Nanobody variants against a DUF1036 domain-containing protein

Target, a DUF1036 domain-containing protein: MLKFINQYPQKLAVTIMWYTPNCVDGGNWTKKGWWNLTPGQSAIVHGGDLSDVNRYWCYFAHAEDGAFWAGDVARQAPPRAFDWCEWTGSTDSTQIGYRIQDVGDHDDLNITLTS

Starting nanobody, numbered sequentially along the chain: QVQLQESGGGLVQAGGSLRLSCAASGRTPRILAMGWYRQAPGKEREFVATILNVGSTNYADSVKGRFTISRDNAKNTVYLQMNSLKPEDTAVYYCAAIVGYDGIRRPDREEYYDYWGQGTQVTVSS

Predicted structure:
């Protein structure tokens, strides 16, 4: 299971991207969002064994005060809930940067979002 | 790899308005946030406003309700509309950009900005 824990003092939104070979609308990854977390809240964003899917998982998060957790993998994300193949966009989507998380051989991982 | 160019500064009377523009060129698809900072003579550079690619905006308390940050994605340009200007708003205004990197980024803290413009002078006469 992949779990996010909000230990940041603001509400934040999380998106993940994970390996799904031959995604219907193109590419080999699925991106999904947004999980909204109040301070102290946690959510399970993916329920299966992580390393059975892939060693690498991706996430991006942003908080109401403008803070964000990002990395180098540029993809489009919309301002609303979505479940898209990695290269999918829309007229109102914007670019975000996914951070690559190495889960190694673990089945479960907790990602704590903090200052 | 990213160049930022401000324009729209000048002299204005108190109570007046100005609109600053910041045009980004180069590797602009990597920009995740853009913001405005200002530095008055003899003072530290301070946060004014920021806009994230996801659309979120944040302002310094001293400018809330008077200044509005906006973005034209088609032109890679960010604007700062400054209304009800006060002599205390006199400063050099800098545009800045954050490119995506690992870890947390805080657009209200200048150490997180990777690229800076040259600045444009705003002078508000009493």
């Amino acid at each position: 299971m992949l779990k996010f824990i909000n230990q940041y003092p603001q509400k934040l939104a999380v998106t993940i991207m994970w390996y799904t070979p031959n995604c219907v609308d193109g590419g080999n990854w699925t991106k999904k969002g947004w999980w909204n977390l109040t301070p102290g809240q946690s959510a399970i964003v993916h329920g299966g064994d992580l390393s059975d899917v892939n060693r690498y998982w991706c996430y991006f998060a942003h908080a109401e005060d403008g803070a964000f957790w990002a990395g180098d993998v540029a993809r489009q994300a919309p301002p609303r809930a979505f479940d898209w193949c990695e290269w999918t966009g829309s007229t109102d989507s914007t670019q975000i940067g996914y951070r690559i998380q190495d889960v190694g051989d673990h089945d479960d991982l907790n990602i704590t979002l903090t200052s | 790899q990213v160049q930022l160019q401000e324009s729209g500064g000048g002299l204005v009377q108190a109570g007046g308005s100005l609109r600053l523009s910041c045009a980004a060129s180069g590797r602009t698809p990597r920009i995740l946030a853009m913001g405005w900072y200002r530095q008055a003579p003899g003072k530290e550079r301070e946060f004014v406003a920021t806009i994230l690619n996801v659309g979120s905006t944040n302002y310094a308390d001293s400018v809330k309700g008077r200044f509005t940050i906006s973005r034209d994605n088609a032109k890679n340009t960010v604007y700062l509309q400054m209304n009800s200007l006060k002599p205390e708003d006199t400063a050099v205004y800098y545009c800045a950009a954050i490119v995506g990197y690992d870890g947390i980024r805080r657009p209200d803290r200048e150490e997180y900005y990777d690229y800076w413009g040259q600045g444009t002078q705003v002078t508000v006469s009493s």

Every structure and binding outcome here is a computed prediction, not a measurement.

Is I98F+G103P a predicted upgrade on the starting binder, the first reference?

Result: No, a large downgrade. In the reference's CDR3, I98 rests against target F68, and G103 skims target F68, W69, A70 and R99. The variant cannot be placed reliably, so crowding by phenylalanine or backbone strain from proline is only a guess.

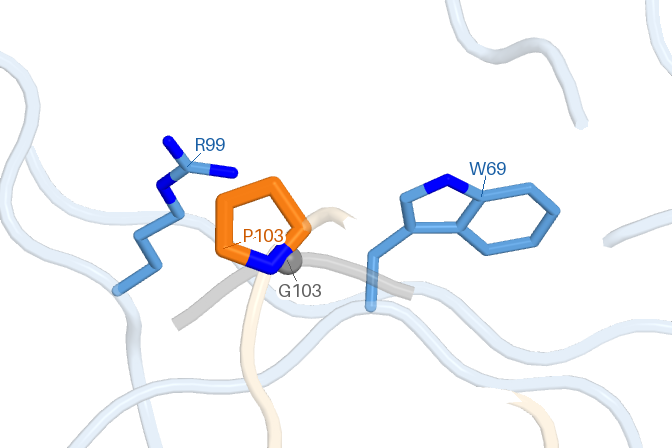
G103P overlaid on the reference pose, with the old residue gray, the new one orange and target W69 and R99 blue. These views use one predicted model apiece and draw its polar contacts as dashes; a bond that most other predictions lack is treated as absent in the text.

Does L52S+I104V make this nanobody a better predicted binder?

Result: No, a worse one. Binder L52 in CDR2 lies against target G66 and F68, while binder I104 in CDR3 meets target Y8, A67, W69 and S115. Both changes remove nonpolar surface, which may weaken packing, though the variant's position is too uncertain to tell.

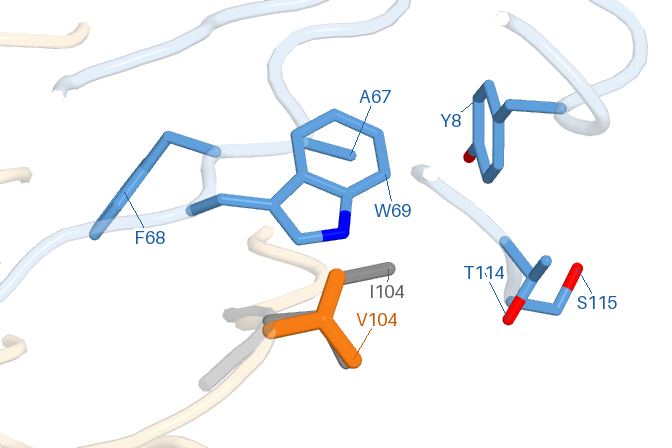
I104V beside target Y8, A67, W69 and S115.

If the S56T+N58V variant were made, would it be expected to lose grip on the target?

Result: No, its predicted grip would tighten greatly, and it becomes the reference. In CDR2, S56 only grazes target H62, while T56 also grazes A63, E64 and G66. Binder N58 packs against target D65 and hydrogen-bonds to the G66 backbone, whereas V58 merely brushes both. These contacts do not explain the gain.

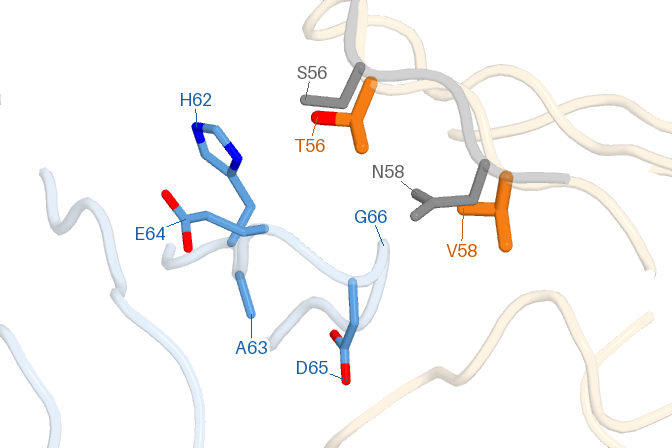
S56T+N58V beside target H62 through G66.

Is G103Q+R105M a predicted upgrade?

Result: No, a large downgrade. Binder G103 now shares a backbone hydrogen bond with target A70, which Q103 trades for bonds to target W69, R99 and T112. Binder M105 keeps R105's backbone bond and packing with target F68. The lost A70 bond may matter, but so may the lost arginine charge.

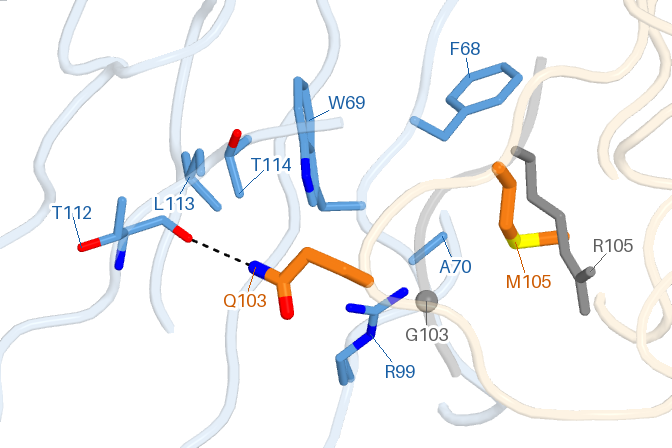
G103Q+R105M beside target F68, W69, A70, R99 and T112.

Does L52E make this a better predicted binder?

Result: No, a far worse one. The leucine covers target G66 and F68, and the variant finds no convincing placement. Burying a carboxylate against an aromatic ring probably costs too much in lost hydration.

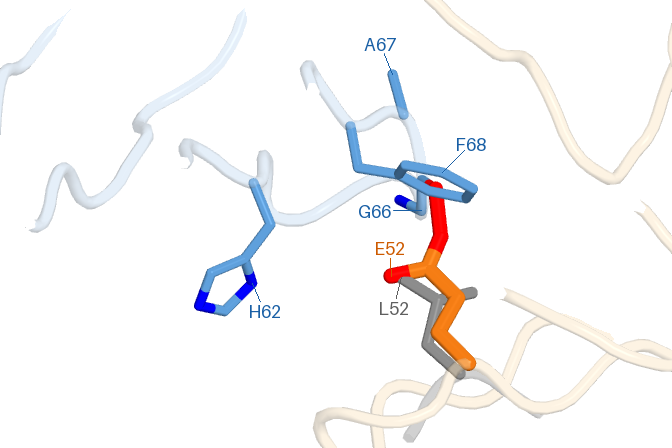
L52E beside target H62, G66, A67 and F68.

Would a P29S+N53S variant be expected to lose grip?

Result: No, its predicted grip would tighten, and both changes join the reference. Before and after, the backbone of CDR1 position 29 bonds to target Q95, and CDR2 position 53 bonds to target T94 and the Q95 backbone. The serines may hold these hydrogen bonds with less strain, but the contacts show no cause.

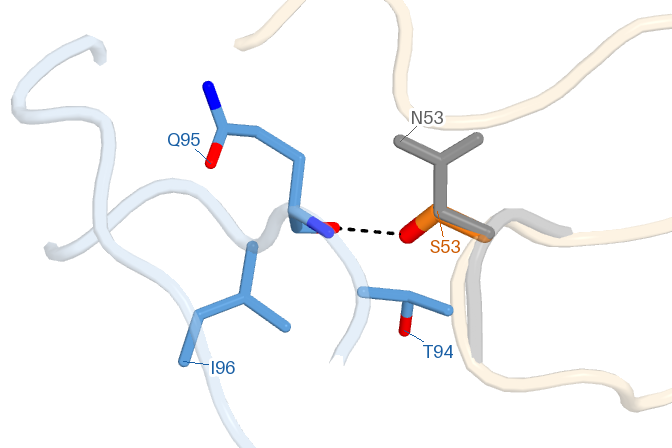
N53S beside target T94, Q95 and I96.

Is V58L+D102L a predicted upgrade?

Result: No, a large downgrade. Binder L58 presses on target D65 and G66, which valine only brushes. In CDR3, L102 lies against target R99 as D102 does, but lacks the complementary charge. Either leucine may be poorly suited to its charged neighbor.

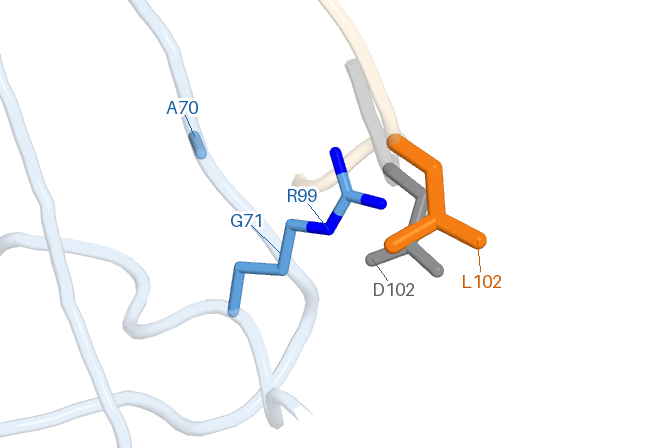
D102L beside target A70, G71 and R99.

Does T56H+I104M make this a better predicted binder?

Result: No, a worse one. Binder H56 turns threonine's light touch into packing and a hydrogen bond with target E64. Binder M104 keeps target W69 and gains Y8, but gives up isoleucine's contacts with A67 and S115. That loss may outweigh the gains, though neither change is tested alone.

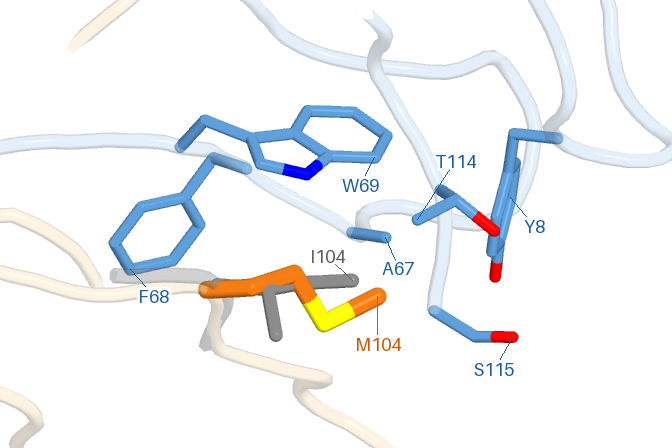
I104M beside target Y8, A67, W69 and S115.

If the Y101K variant were made, would its modeled grip loosen?

Result: No, it is predicted to tighten, and this variant becomes the reference. Both CDR3 side chains only skim target A70 and G71, so direct contacts leave the gain unexplained. Longer-range attraction between lysine and target D72 is one possibility.

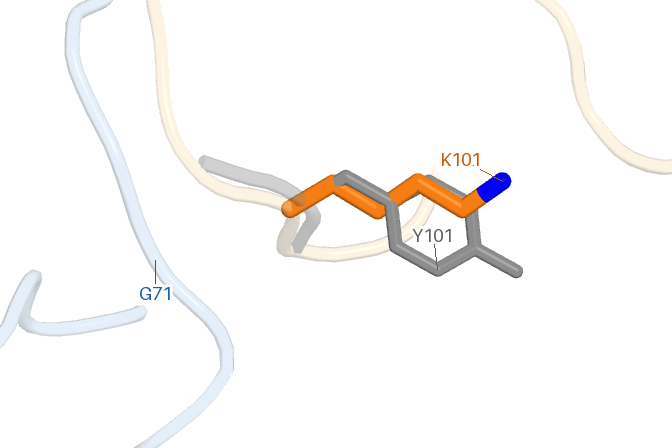
Y101K beside target G71.

Is T56L+P107Y a predicted upgrade?

Result: No, a large downgrade. Binder L56 packs against target E64, which threonine only grazes. In CDR3, P107 rests on target G66, and tyrosine adds packing and a hydrogen bond with target D65. Losing proline's rigidity, or setting leucine beside an acid, may cost more than these contacts return.

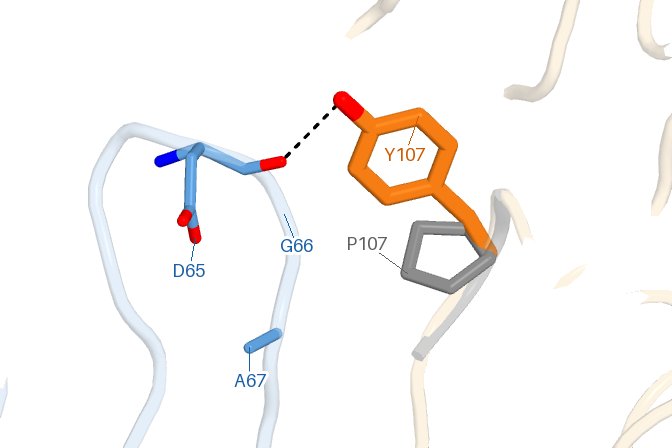
P107Y beside target D65, G66 and A67.

Does L52I+D102Y make this a better predicted binder?

Result: No, it is about the same, and the reference stands. Binder I52 preserves leucine's packing with target G66 and F68. Binder Y102 keeps aspartate's contact with target R99 and adds G71 and I100, hydrogen-bonding to the latter's backbone. Both changes may be tolerated, or their effects may cancel.

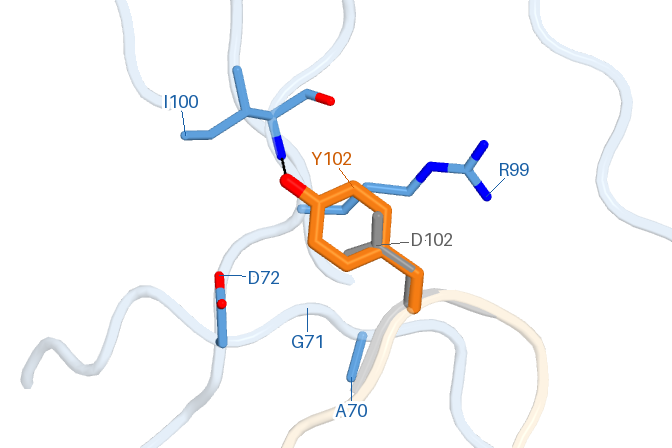
D102Y beside target G71, R99 and I100.

Would an I31S+K101S variant be expected to lose grip?

Result: Yes, its predicted grip would loosen. In CDR1, I31 grazes target Q95, while serine makes no lasting contact. Binder S101 sits more snugly than lysine against target A70 and G71, and its backbone bonds to target D72. Losing lysine's charge or isoleucine's bulk may offset that closer fit.

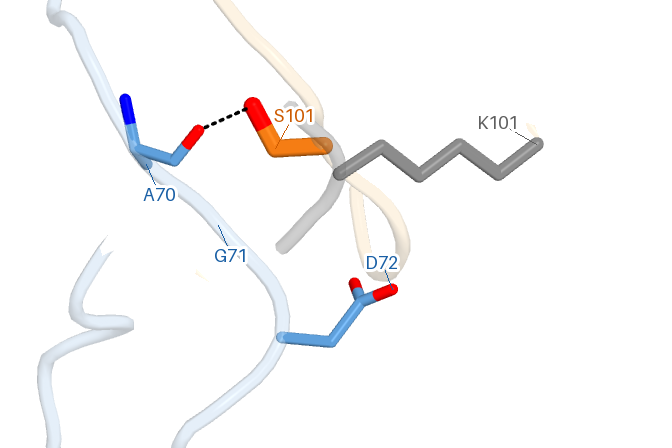
K101S beside target A70, G71 and D72.

Is S29D+V54A a predicted upgrade?

Result: No, a downgrade. Binder position 29 keeps its backbone bond to target Q95. In CDR2, V54 nestles against target F60 and H62, whereas alanine scarcely reaches H62 and T94, and binder S53 loses its bond to target T94. Underfilling this aromatic patch is a plausible cause, though the added charge may contribute.

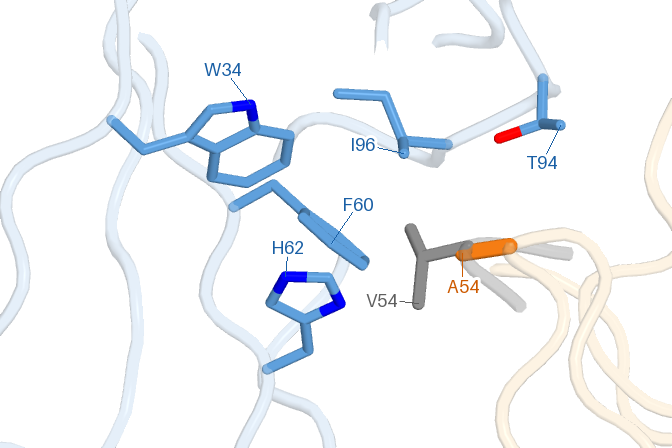
V54A beside target F60, H62 and T94.

Does L32N+I104P make this a better predicted binder?

Result: No, a far worse one. In CDR1, L32 packs against target F68, I96 and G97, while asparagine packs only against F68 and bonds to the G97 backbone. Binder P104 keeps target W69 and S115 but loses A67. The bond from binder G103 to target A70 also disappears, suggesting that CDR3 is unsettled.

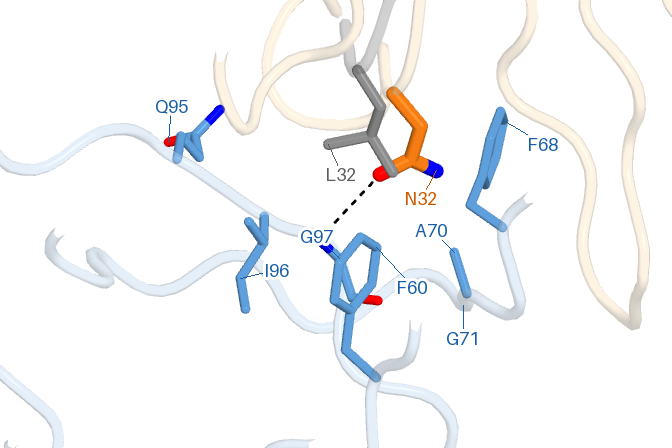
L32N beside target F68, I96 and G97.

If the L32H variant were made, would it be expected to lose grip?

Result: Yes, its predicted grip would loosen greatly. Histidine keeps target F68 but leaves I96 and G97 for A70 and a bond to the G71 backbone. Binder G103 loses its bond to target A70, and binder D102 its packing with target R99. This lone change suggests that leucine both fills a nonpolar site and lets CDR3 seat properly.

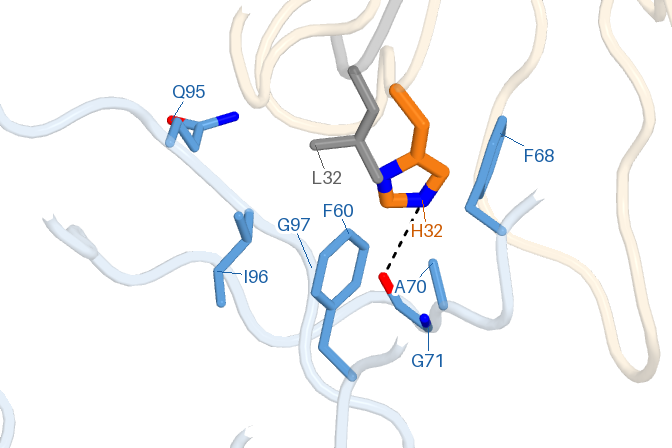
L32H beside target F68, A70, G71, I96 and G97.

Is L32N+K101R a predicted upgrade?

Result: No, a large downgrade. Binder N32 again trades packing with target I96 and G97 for a hydrogen bond, and binder G103 again loses its bond to target A70. Binder R101 keeps lysine's charge and only skims target A70 and R99, so position 32 is the likelier cause.

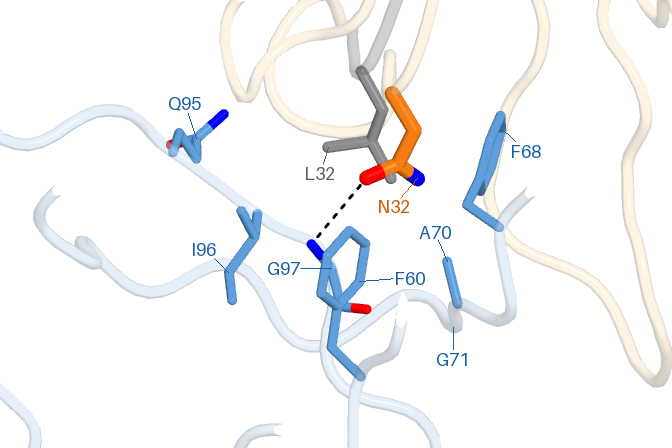
L32N with target F60, F68, I96 and G97.

Does L32I+S53I make this a better predicted binder?

Result: No, a far worse one. Binder I32 keeps target F68 and I96 but exchanges G97 for F60, and binder G103 loses its bond to target A70. Binder I53 packs against target T94 but cannot make serine's bond to the Q95 backbone. Altered branching at 32, the missing hydroxyl at 53, or both may be responsible.

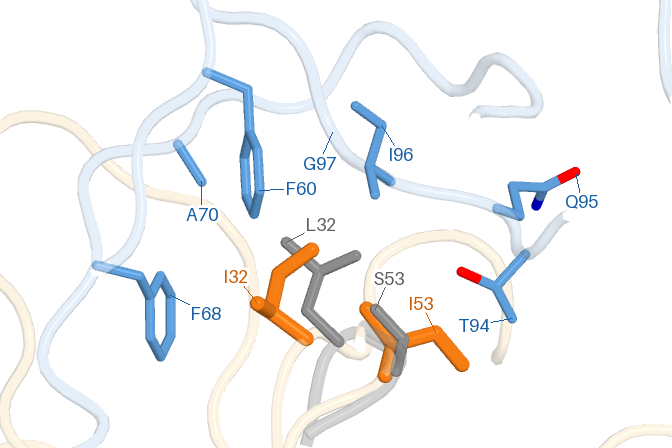
L32I+S53I beside target F60, F68 and T94 through G97.

Would a V54T+G103V variant be expected to lose grip?

Result: Yes, its predicted grip would loosen greatly. Binder T54 retains valine's packing with target F60 and H62 and adds a hydrogen bond to H62. Binder V103 loses glycine's backbone bond to target A70 and only brushes F68, W69 and A70. A side chain here probably hinders the backbones' close approach, though the threonine may share the cost.

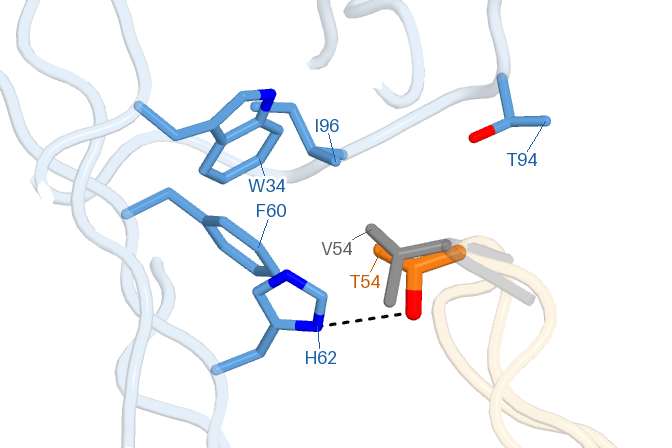
V54T beside target W34, F60 and H62.

The best design overall is P29S+N53S+S56T+N58V+Y101K, predicted to bind far better than the start and modeled with a confident interface.

Its sequence: QVQLQESGGGLVQAGGSLRLSCAASGRTSRILAMGWYRQAPGKEREFVATILSVGTTVYADSVKGRFTISRDNAKNTVYLQMNSLKPEDTAVYYCAAIVGKDGIRRPDREEYYDYWGQGTQVTVSS

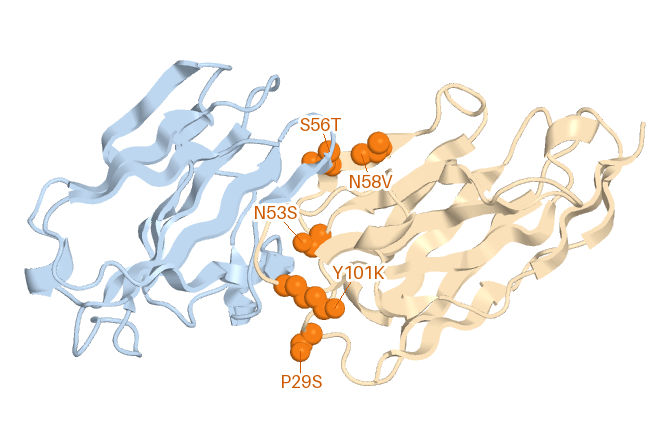
The final complex, with the target pale blue, the binder pale orange and side chains that differ from the start as orange spheres.

The predictions favor a binder that surrounds target F68 with L32, L52, I98 and R105, flanked by V54 against target F60 and H62 and by I104 against target A67, W69 and S115. They favor leucine at binder position 32 and an aliphatic side chain at 52. Hydrogen bonds align the surfaces, joining the backbones of binder G103 and R105 to target A70 and F68, and binder S29 and S53 to the target strand at T94 and Q95. At the binder's rim, they favor T56 with V58, lysine at 101 and proline kept at 107.

The clearest things to avoid are an acid at binder position 52 and histidine at 32. Paired changes also argue against other replacements for L32 or I104, any replacement tried for G103, and shrinking V54. Extra contacts alone do not reliably improve predicted binding, especially when the backbone bond to target A70 is lost.